The surface that the binder covered on the hemerythrin-like domain-containing protein of Rhizobium giardinii was formed mainly by two helical stretches and the loop between them. It combined exposed phenylalanine and methionine side chains with a number of acidic ones. The binder was a nanobody (VHH) of 115 residues, numbered here sequentially along its chain rather than by an antibody scheme. All structures and binding outcomes described below were predicted by computation, and none was measured.

Target sequence: MHERKLTLCSTLEDIADSLPERVERLTCLTVASALLPLLHHAHHLEETIIFPAYDALPDATKAAGTTQRLRIEHVEDECFADELTEILFKIGREGEVANAEMFGFMLRGFFEGTRRHIAFESEHIAPIVRAAFAKAPHEI

Starting nanobody sequence: QVQLQESGGGLVQAGGSLRLSCAVSGITVSTAIMYWYRQAPGKQRELVAIILKSGIRLYADSAKGRFTISRDNTKNTVYLQMDNLKPEDTAVYYCNAFSSLIEYWGQGTQVTVSS

Backbone model:
Amino acid sequence: MHERKLTLCSTLEDIADSLPERVERLTCLTVASALLPLLHHAHHLEETIIFPAYDALPDATKAAGTTQRLRIEHVEDECFADELTEILFKIGREGEVANAEMFGFMLRGFFEGTRRHIAFESEHIAPIVRAAFAKAPHEI
Amino acid sequence: QVQLQESGGGLVQAGGSLRLSCAVSGITVSTAIMYWYRQAPGKQRELVAIILKSGIRLYADSAKGRFTISRDNTKNTVYLQMDNLKPEDTAVYYCNAFSSLIEYWGQGTQVTVSS
């Protein structure tokens, strides 16, 4: 799931770099259709499988409140993605970029934040959960 | 008819603070993307800060750590708190709204930072 989110981040970066004159409408429509479904699916898996496994670990092996913060970030990222999707559909359907500087700023804020979120999970959540599964894989 | 009216600009010494206000009528600030541009004489405008409908805040590198965008939904007003001001912050500051795919601009308020 992280790999697919990073691929979308790369595509969003390409869109940001193409503004305003070189933007490809089909790319905007494709990302607009895919972004929220991918985030919902990825966040659902994390919140139903990964975060509960992390939370079940002994208090000495984890930081308090970590998964609650990550759930808040998931909500924020989904709201942000919804706002981007509105503008991406407009560009894809109509071919006009109403405010390229504002939109580029939004795109960069989103994909940079998403990359930081993924890096945190890869560095601090996944290794601990994987180690726990290696010791007791039948419990999950 | 959407109106954005900035206030709070003025002359301040370097290191000082100002709070800009943007009173909005005709749209609800919580349903719009609200943002601040600035433009110094002879320079292109530059985006300073954005607050999204969801409340997520984004800042230009030149503003990070010194400026804070916020909104008060009961007053339908957006703020830009500017701390540790520098002479290079001297500009006309414009409040802006992006709502229903239409961009609205305020009249601007002058900020002058003396060294």
């Amino acid at each position: 799931m992280h790999e697919r989110k990073l691929t979308l981040c790369s595509t969003l970066e390409d869109i940001a770099d193409s503004l305003p004159e070189r933007v490809e409408r089909l790319t905007c429509l494709t990302v607009a259709s895919a972004l929220l479904p991918l985030l919902h699916h990825a966040h659902h898996l994390e919140e139903t499988i990964i975060f509960p496994a992390y939370d079940a670990l002994p208090d000495a092996t984890k930081a308090a409140g970590t998964t609650q913060r990550l759930r808040i970030e998931h909500v924020e990222d989904e709201c942000f993605a919804d706002e981007l999707t509105e503008i991406l559909f407009k560009i894809g359907r109509e071919g006009e970029v109403a405010n390229a500087e504002m939109f580029g700023f939004m795109l960069r804020g989103f994909f940079e934040g998403t990359r930081r979120h993924i890096a945190f999970e890869s560095e601090h959540i996944a290794p601990i959960v994987r180690a726990a599964f290696a010791k007791a894989p039948h419990e999950i | 008819q959407v109106q954005l009216q900035e206030s709070g600009g003025g002359l301040v010494q370097a290191g000082g603070s100002l709070r800009l206000s943007c009173a909005v009528s005709g749209i609800t600030v919580s349903t719009a993307i609200m943002y601040w541009y600035r433009q110094a004489p002879g320079k292109q405008r530059e985006l300073v800060a954005i607050i999204l409908k969801s409340g997520i805040r984004l800042y230009a590198d030149s503003a990070k750590g010194r400026f804070t965008i916020s909104r008060d939904n009961t007053k339908n007003t957006v703020y830009l708190q500017m701390d540790n001001l520098k002479p290079e912050d001297t500009a006309v500051y414009y409040c802006n709204a992006f709502s229903s795919l239409i961009e609205y601009w305020g009249q601007g308020t002058q900020v002058t930072v003396s060294s």

In the starting model, the nanobody's CDR2 lay along the target helix running from E76 to K90. CDR1 and several framework residues met the target's N99, E101, M102, F105 and M106, while CDR3 reached its I87, K90, A98, N99 and M102. Each variant was built from, and compared with, the best design up to that point, termed the reference. The starting design was the first reference.

The first variant combined L52→I and S54→D in CDR2 with L101→G in CDR3. The nanobody's L52 had rested against the target's F80, E83 and M106, S54 had touched C79 and hydrogen-bonded to E83, and L101 had contacted K90. Predicted binding was far weaker, and the edits were discarded. No reliable bound arrangement emerged, so new contacts could not be assigned. An aspartate beside the target's E83 may have been repelled, a branched isoleucine may have fitted poorly, and glycine offered no side chain to K90, but these effects could not be separated.

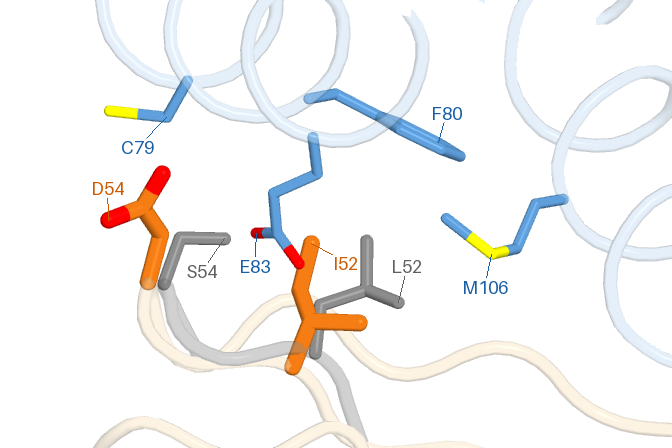
L52→I and S54→D near the target's C79, F80, E83 and M106, with the variant laid onto the reference pose, old side chains in gray, new ones in orange and target residues in blue. Throughout, dashed lines are the polar contacts of just the one model drawn; the text follows the consensus of the predictions, so the two can differ.

The edit L101→F was then made alone, replacing the CDR3 leucine whose only partner had been the target's K90. It was predicted to be helpful, and this variant became the reference. The phenylalanine kept the contact with K90 and also reached the target's E86 and I87. The larger side chain probably covered more of the helix, lying against the isoleucine and the nonpolar stems of the charged residues on either side.

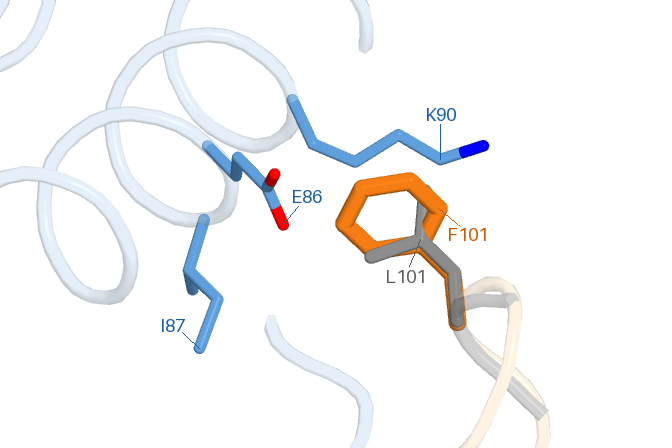
L101→F beside the target's E86, I87 and K90.

In CDR2, R57→L replaced an arginine that had no persistent contact with the target. The edit was computed to be strongly unfavorable and was not kept. The model could not place this variant on the target with confidence, a result that the contacts did not explain.

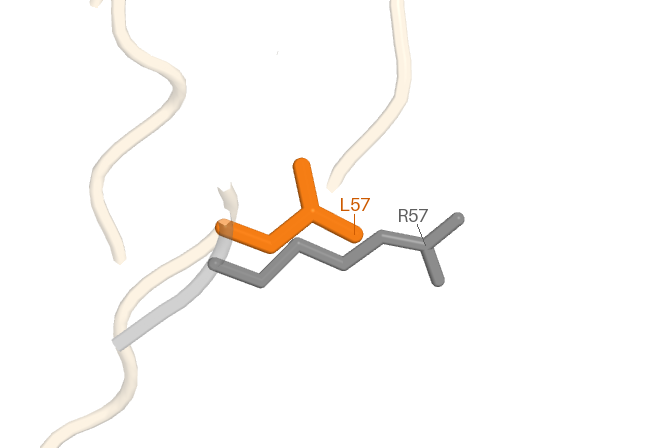
R57→L, with no target residue close enough to be drawn.

The next variant carried S54→A and I56→R in CDR2 and I102→R in CDR3. In the reference, S54 had hydrogen-bonded to the target's E83 through both backbone and side chain, I56 had lain against E76 and F80, and the nanobody's I102 had had no regular partner. This variant was expected to be a stronger binder and became the reference, with all three edits carried forward alongside F101.

A54 retained the backbone bond to the target's E83 and touched C79. R56 formed a salt bridge with D77 while still resting on F80, and R102 remained without a steady contact. Arginine plausibly suited position 56 because its hydrocarbon stem could cover an aromatic ring while its charged tip reached an acid. Since the edits came together, however, the gain could not be assigned to any one of them.

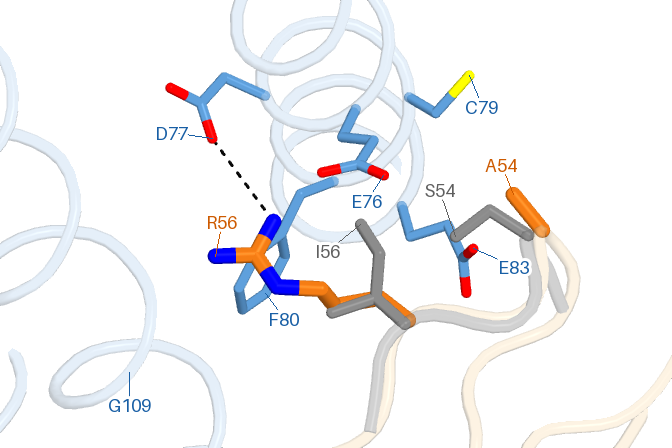
I56→R and S54→A near the target's E76, D77, C79, F80 and E83.

Another variant reversed two of those edits, through R56→I and R102→I, and added S100→G in CDR3. Of the residues replaced, only R56 had steadily engaged the target, at D77 and F80. Predicted binding was weaker, so the reference was retained. The restored I56 touched the target's E76, C79 and F80 but could not pair with D77, and the nanobody's G100 and I102 made no lasting contacts. Loss of the salt bridge was a plausible cause, although reduced positive charge near an acidic surface, or a more flexible CDR3, could also have contributed.

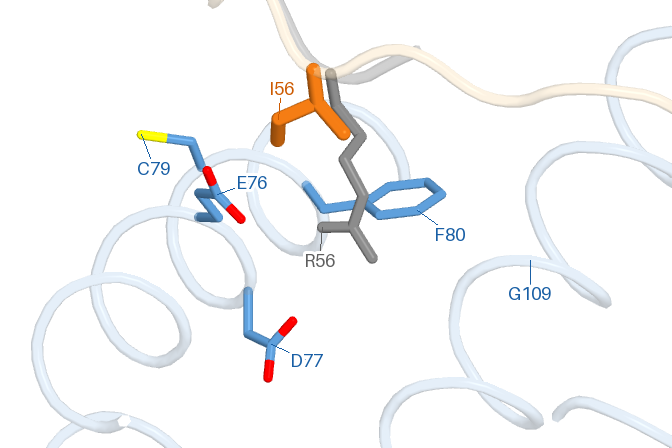
R56→I near the target's E76, D77, C79 and F80.

The edits I50→M and L58→I in CDR2 were made together with F98→V in CDR3. The nanobody's I50 had leaned on the target's F105, L58 on F80 and F105, and F98 on I87, A98 and M102. The combination was predicted to be very harmful and was set aside. It yielded no dependable model of the complex. All three replacements were nonpolar, which suggested that shape and size mattered on this patch as well as hydrophobicity. Valine, for example, would fill much less space than the phenylalanine, though no edit was isolated.

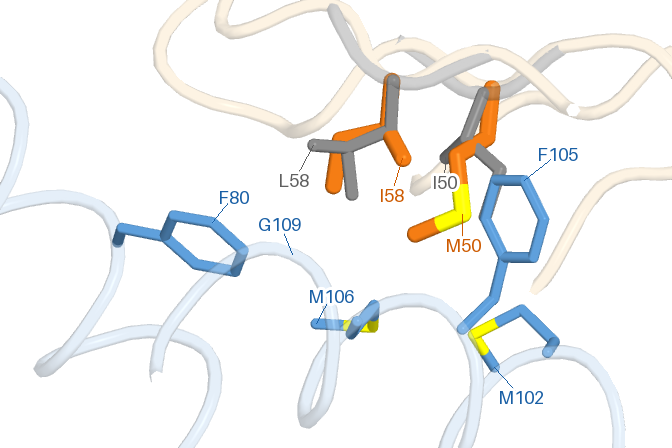
L58→I and I50→M near the target's F80, M102, F105 and M106, with the variant laid onto the reference pose.

The single edit K53→N altered a CDR2 lysine that lay against the target's E83, bonded to it through the backbone, and formed a salt bridge with E86. The variant was expected to be a much weaker binder, and K53 was kept. Its position on the target was too uncertain for contacts to be read. Asparagine is shorter and uncharged, so it presumably could neither replace the salt bridge nor complement the neighboring acids.

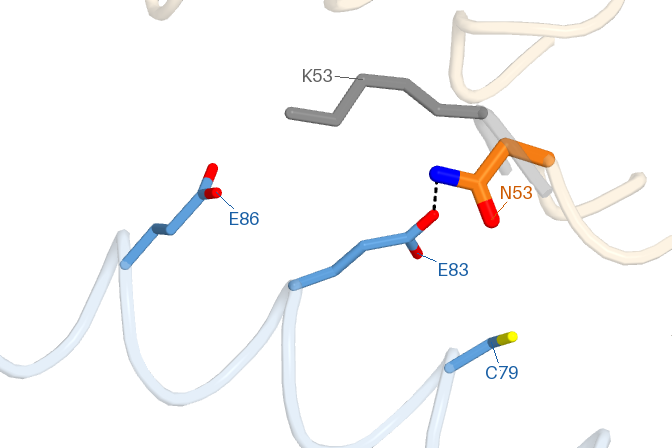
K53→N near the target's C79, E83 and E86.

With L52→F, an aromatic ring replaced the CDR2 leucine seated among the target's F80, E83 and M106. This edit was computed to be highly unfavorable and was dropped. No convincing complex was obtained. The leucine was already in contact with both helices, and the space between them may have been too confined for a larger, rigid side chain.

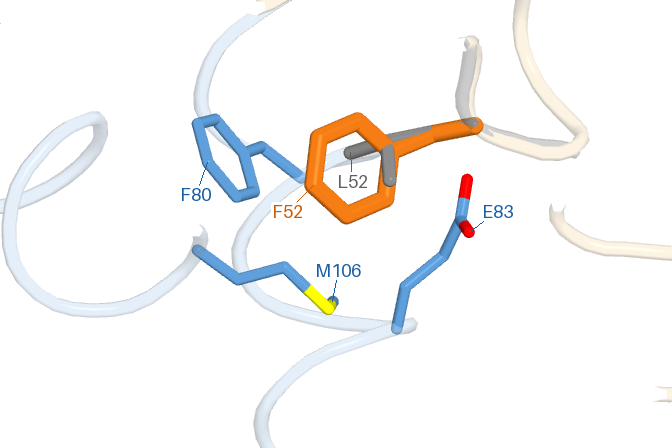
L52→F near the target's F80, E83 and M106, with the variant laid onto the reference pose.

The same leucine, with the same contacts to the target's F80, E83 and M106, was next changed by L52→Y. Predicted binding was far weaker, leaving the reference unchanged. Here too the model found no well-defined way to bind. Although a tyrosine hydroxyl could in principle bond to E83, the similar outcomes for both aromatic residues pointed to bulk or shape as the likely difficulty.

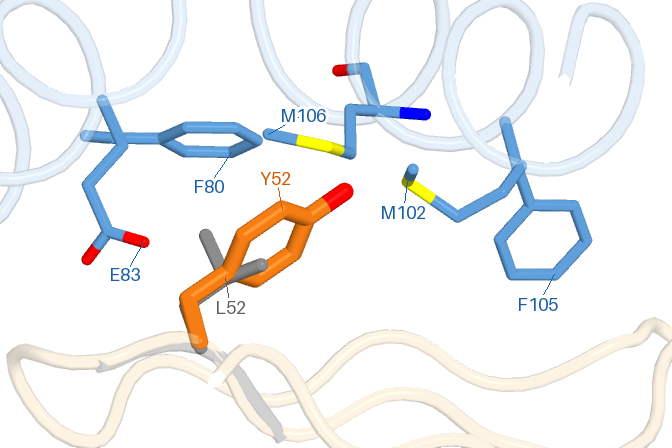
L52→Y near the target's F80, E83, M102, F105 and M106, with the variant laid onto the reference pose.

The edit R57→L was made again, now in a reference containing A54, R56 and R102, where R57 still had no stable partner on the target. In this setting it was predicted to be harmless, but it offered no gain and was not adopted. L57 likewise made no steady contact, and the framework residue L47 lost its contact with the target's M102. The added arginines may have made the charge at position 57 dispensable, but the contacts did not account for the difference from the earlier result. The effect of an edit could evidently vary with the surrounding sequence.

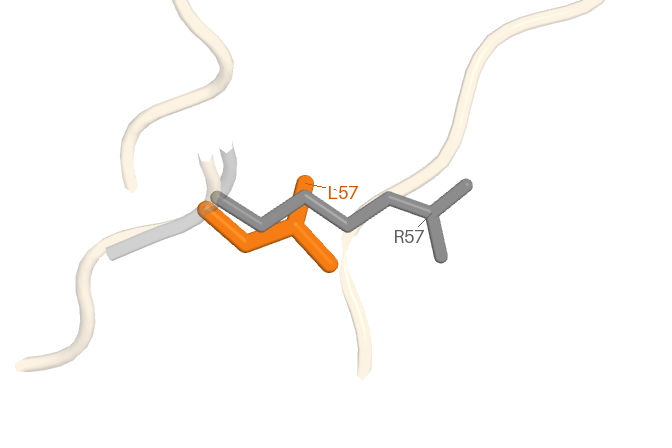
R57→L in the later reference, with no target residue near enough to be shown.

The edit K53→S returned to the lysine that ran along the target's E83 and paired with E86. It was predicted to be severely harmful and was not carried forward. The serine bonded to E83 through both backbone and side chain, but the salt bridge to E86 was gone. The nanobody's A54 also lost its backbone bond to E83, and I33 no longer touched the target's M102. Together with the asparagine variant, this suggested that position 53 needed length and positive charge, for which a short polar side chain was a poor substitute.

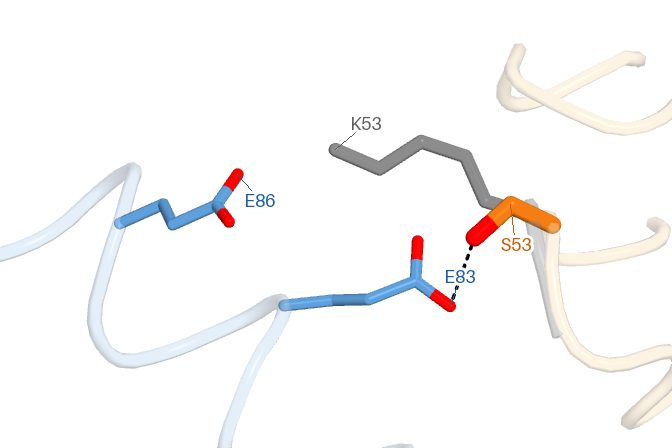
K53→S beside the target's E83 and E86.

In CDR3, F101→L restored the original leucine in place of the phenylalanine spanning the target's E86, I87 and K90. The variant was expected to be a weaker binder, and F101 stayed. The leucine reached only K90, and the nanobody's L47 lost contact with the target's M102. This agreed with the earlier edit in the opposite direction and supported the inference that wider coverage of the helix was beneficial.

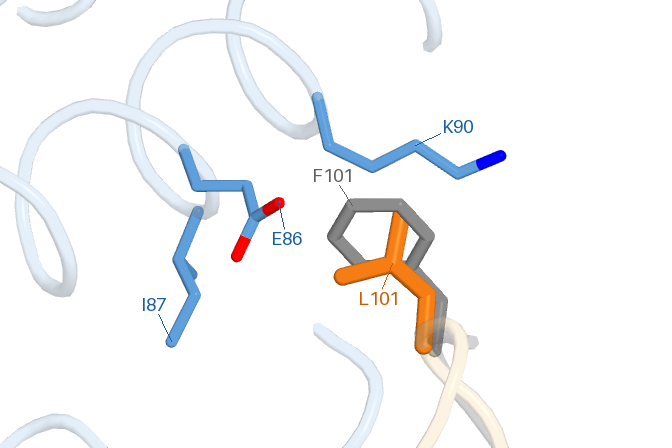
F101→L beside the target's E86, I87 and K90.

The edit F101→M placed a flexible side chain where the ring had met the target's E86, I87 and K90. Predicted binding was about the same, and the reference kept its phenylalanine. The methionine touched the same target residues, and the framework residue Y37 gained a hydrogen bond to the target's N99. Position 101 of the nanobody therefore seemed to call for nonpolar reach rather than an aromatic ring as such.

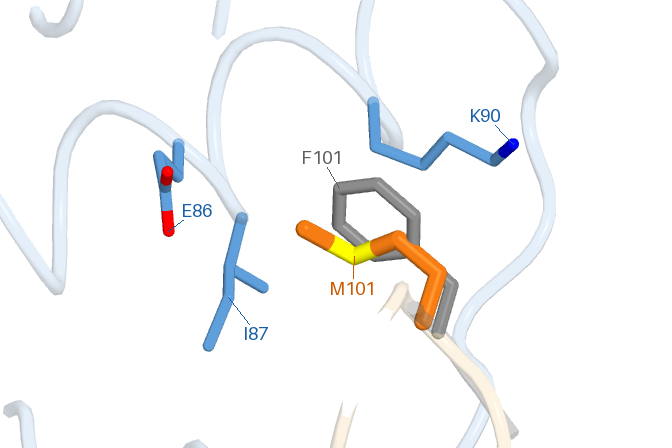
F101→M beside the target's E86, I87 and K90.

In CDR1, I33→N replaced an isoleucine that lay against the target's M102 and M106. The edit was computed to be markedly unfavorable and was discarded. The variant could not be positioned reliably on the target. A short polar amide probably made a poor partner for the methionines, and burying it would have cost hydrogen bonds to water.

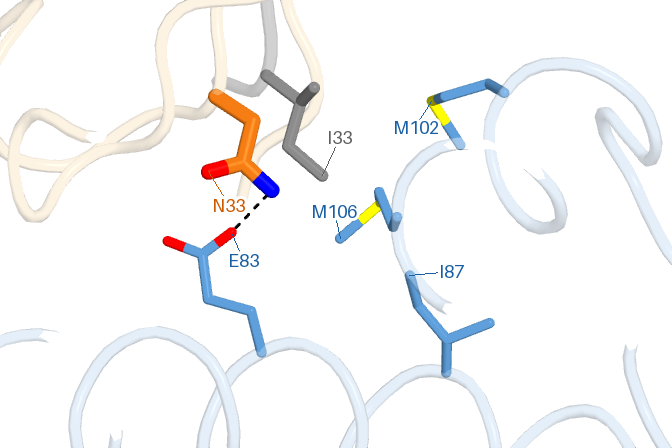
I33→N near the target's E83, I87, M102 and M106.

A further variant combined I33→R and Y35→M in CDR1 with F101→L in CDR3. The nanobody's I33 had contacted the target's M102 and M106, Y35 had hydrogen-bonded to N99 and touched M102, and F101 had covered E86, I87 and K90. The combination was computed to be roughly neutral and did not replace the reference.

R33 preserved the methionine contacts, added the target's I87, and formed salt bridges with E83 and E86. M35 stayed against M102 without bonding to N99, and L101 reached only K90. Elsewhere, the nanobody's Y37 shifted from the target's E101 to N99, and I50 gained the contact with M102 that L47 lost. Because F101→L alone had weakened predicted binding, the CDR1 edits together appeared to compensate for it. Unlike asparagine, arginine could offer a long nonpolar stem to the methionines while reaching the acids, although its contribution was not separated from that of M35.

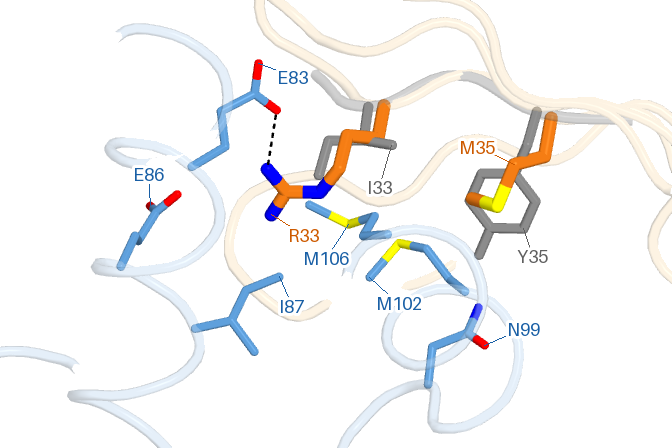
I33→R and Y35→M near the target's E83, E86, I87, N99, M102 and M106.

The best design overall was the reference carrying S54→A, I56→R, L101→F and I102→R. Its interface was modelled with confidence, and its predicted binding was much stronger than that of the starting nanobody.

Final nanobody sequence: QVQLQESGGGLVQAGGSLRLSCAVSGITVSTAIMYWYRQAPGKQRELVAIILKAGRRLYADSAKGRFTISRDNTKNTVYLQMDNLKPEDTAVYYCNAFSSFREYWGQGTQVTVSS

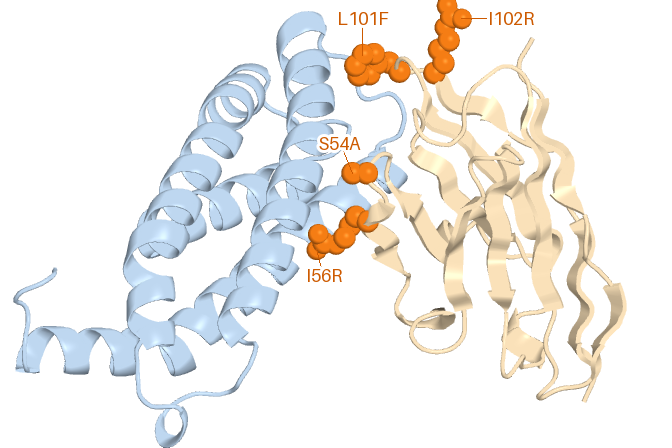
The whole final complex, with the target in pale blue, the nanobody in pale orange and the side chains that differ from the start as orange spheres.

Taken together, the predictions favored a closely fitted nonpolar center with long, positively charged side chains beside it. The target's F80, I87, M102, F105 and M106 were covered by the nanobody's I33, L47, I50, L52, L58 and F98, while Y35, Y37, E103 and the backbone of L47 supplied hydrogen bonds around the target's N99 and E101. Along the acidic helix, the predictions favored lysine at nanobody position 53, facing the target's E83 and E86, and, on less direct evidence, arginine at 56, facing D77. A small neutral residue was accommodated at 54, and position 101 was best served by phenylalanine or methionine, either of which spanned the target's E86, I87 and K90. The predictions argued against aromatic rings at nanobody position 52, short neutral residues at 53, asparagine at 33, and reshaping positions 50, 58 and 98 together.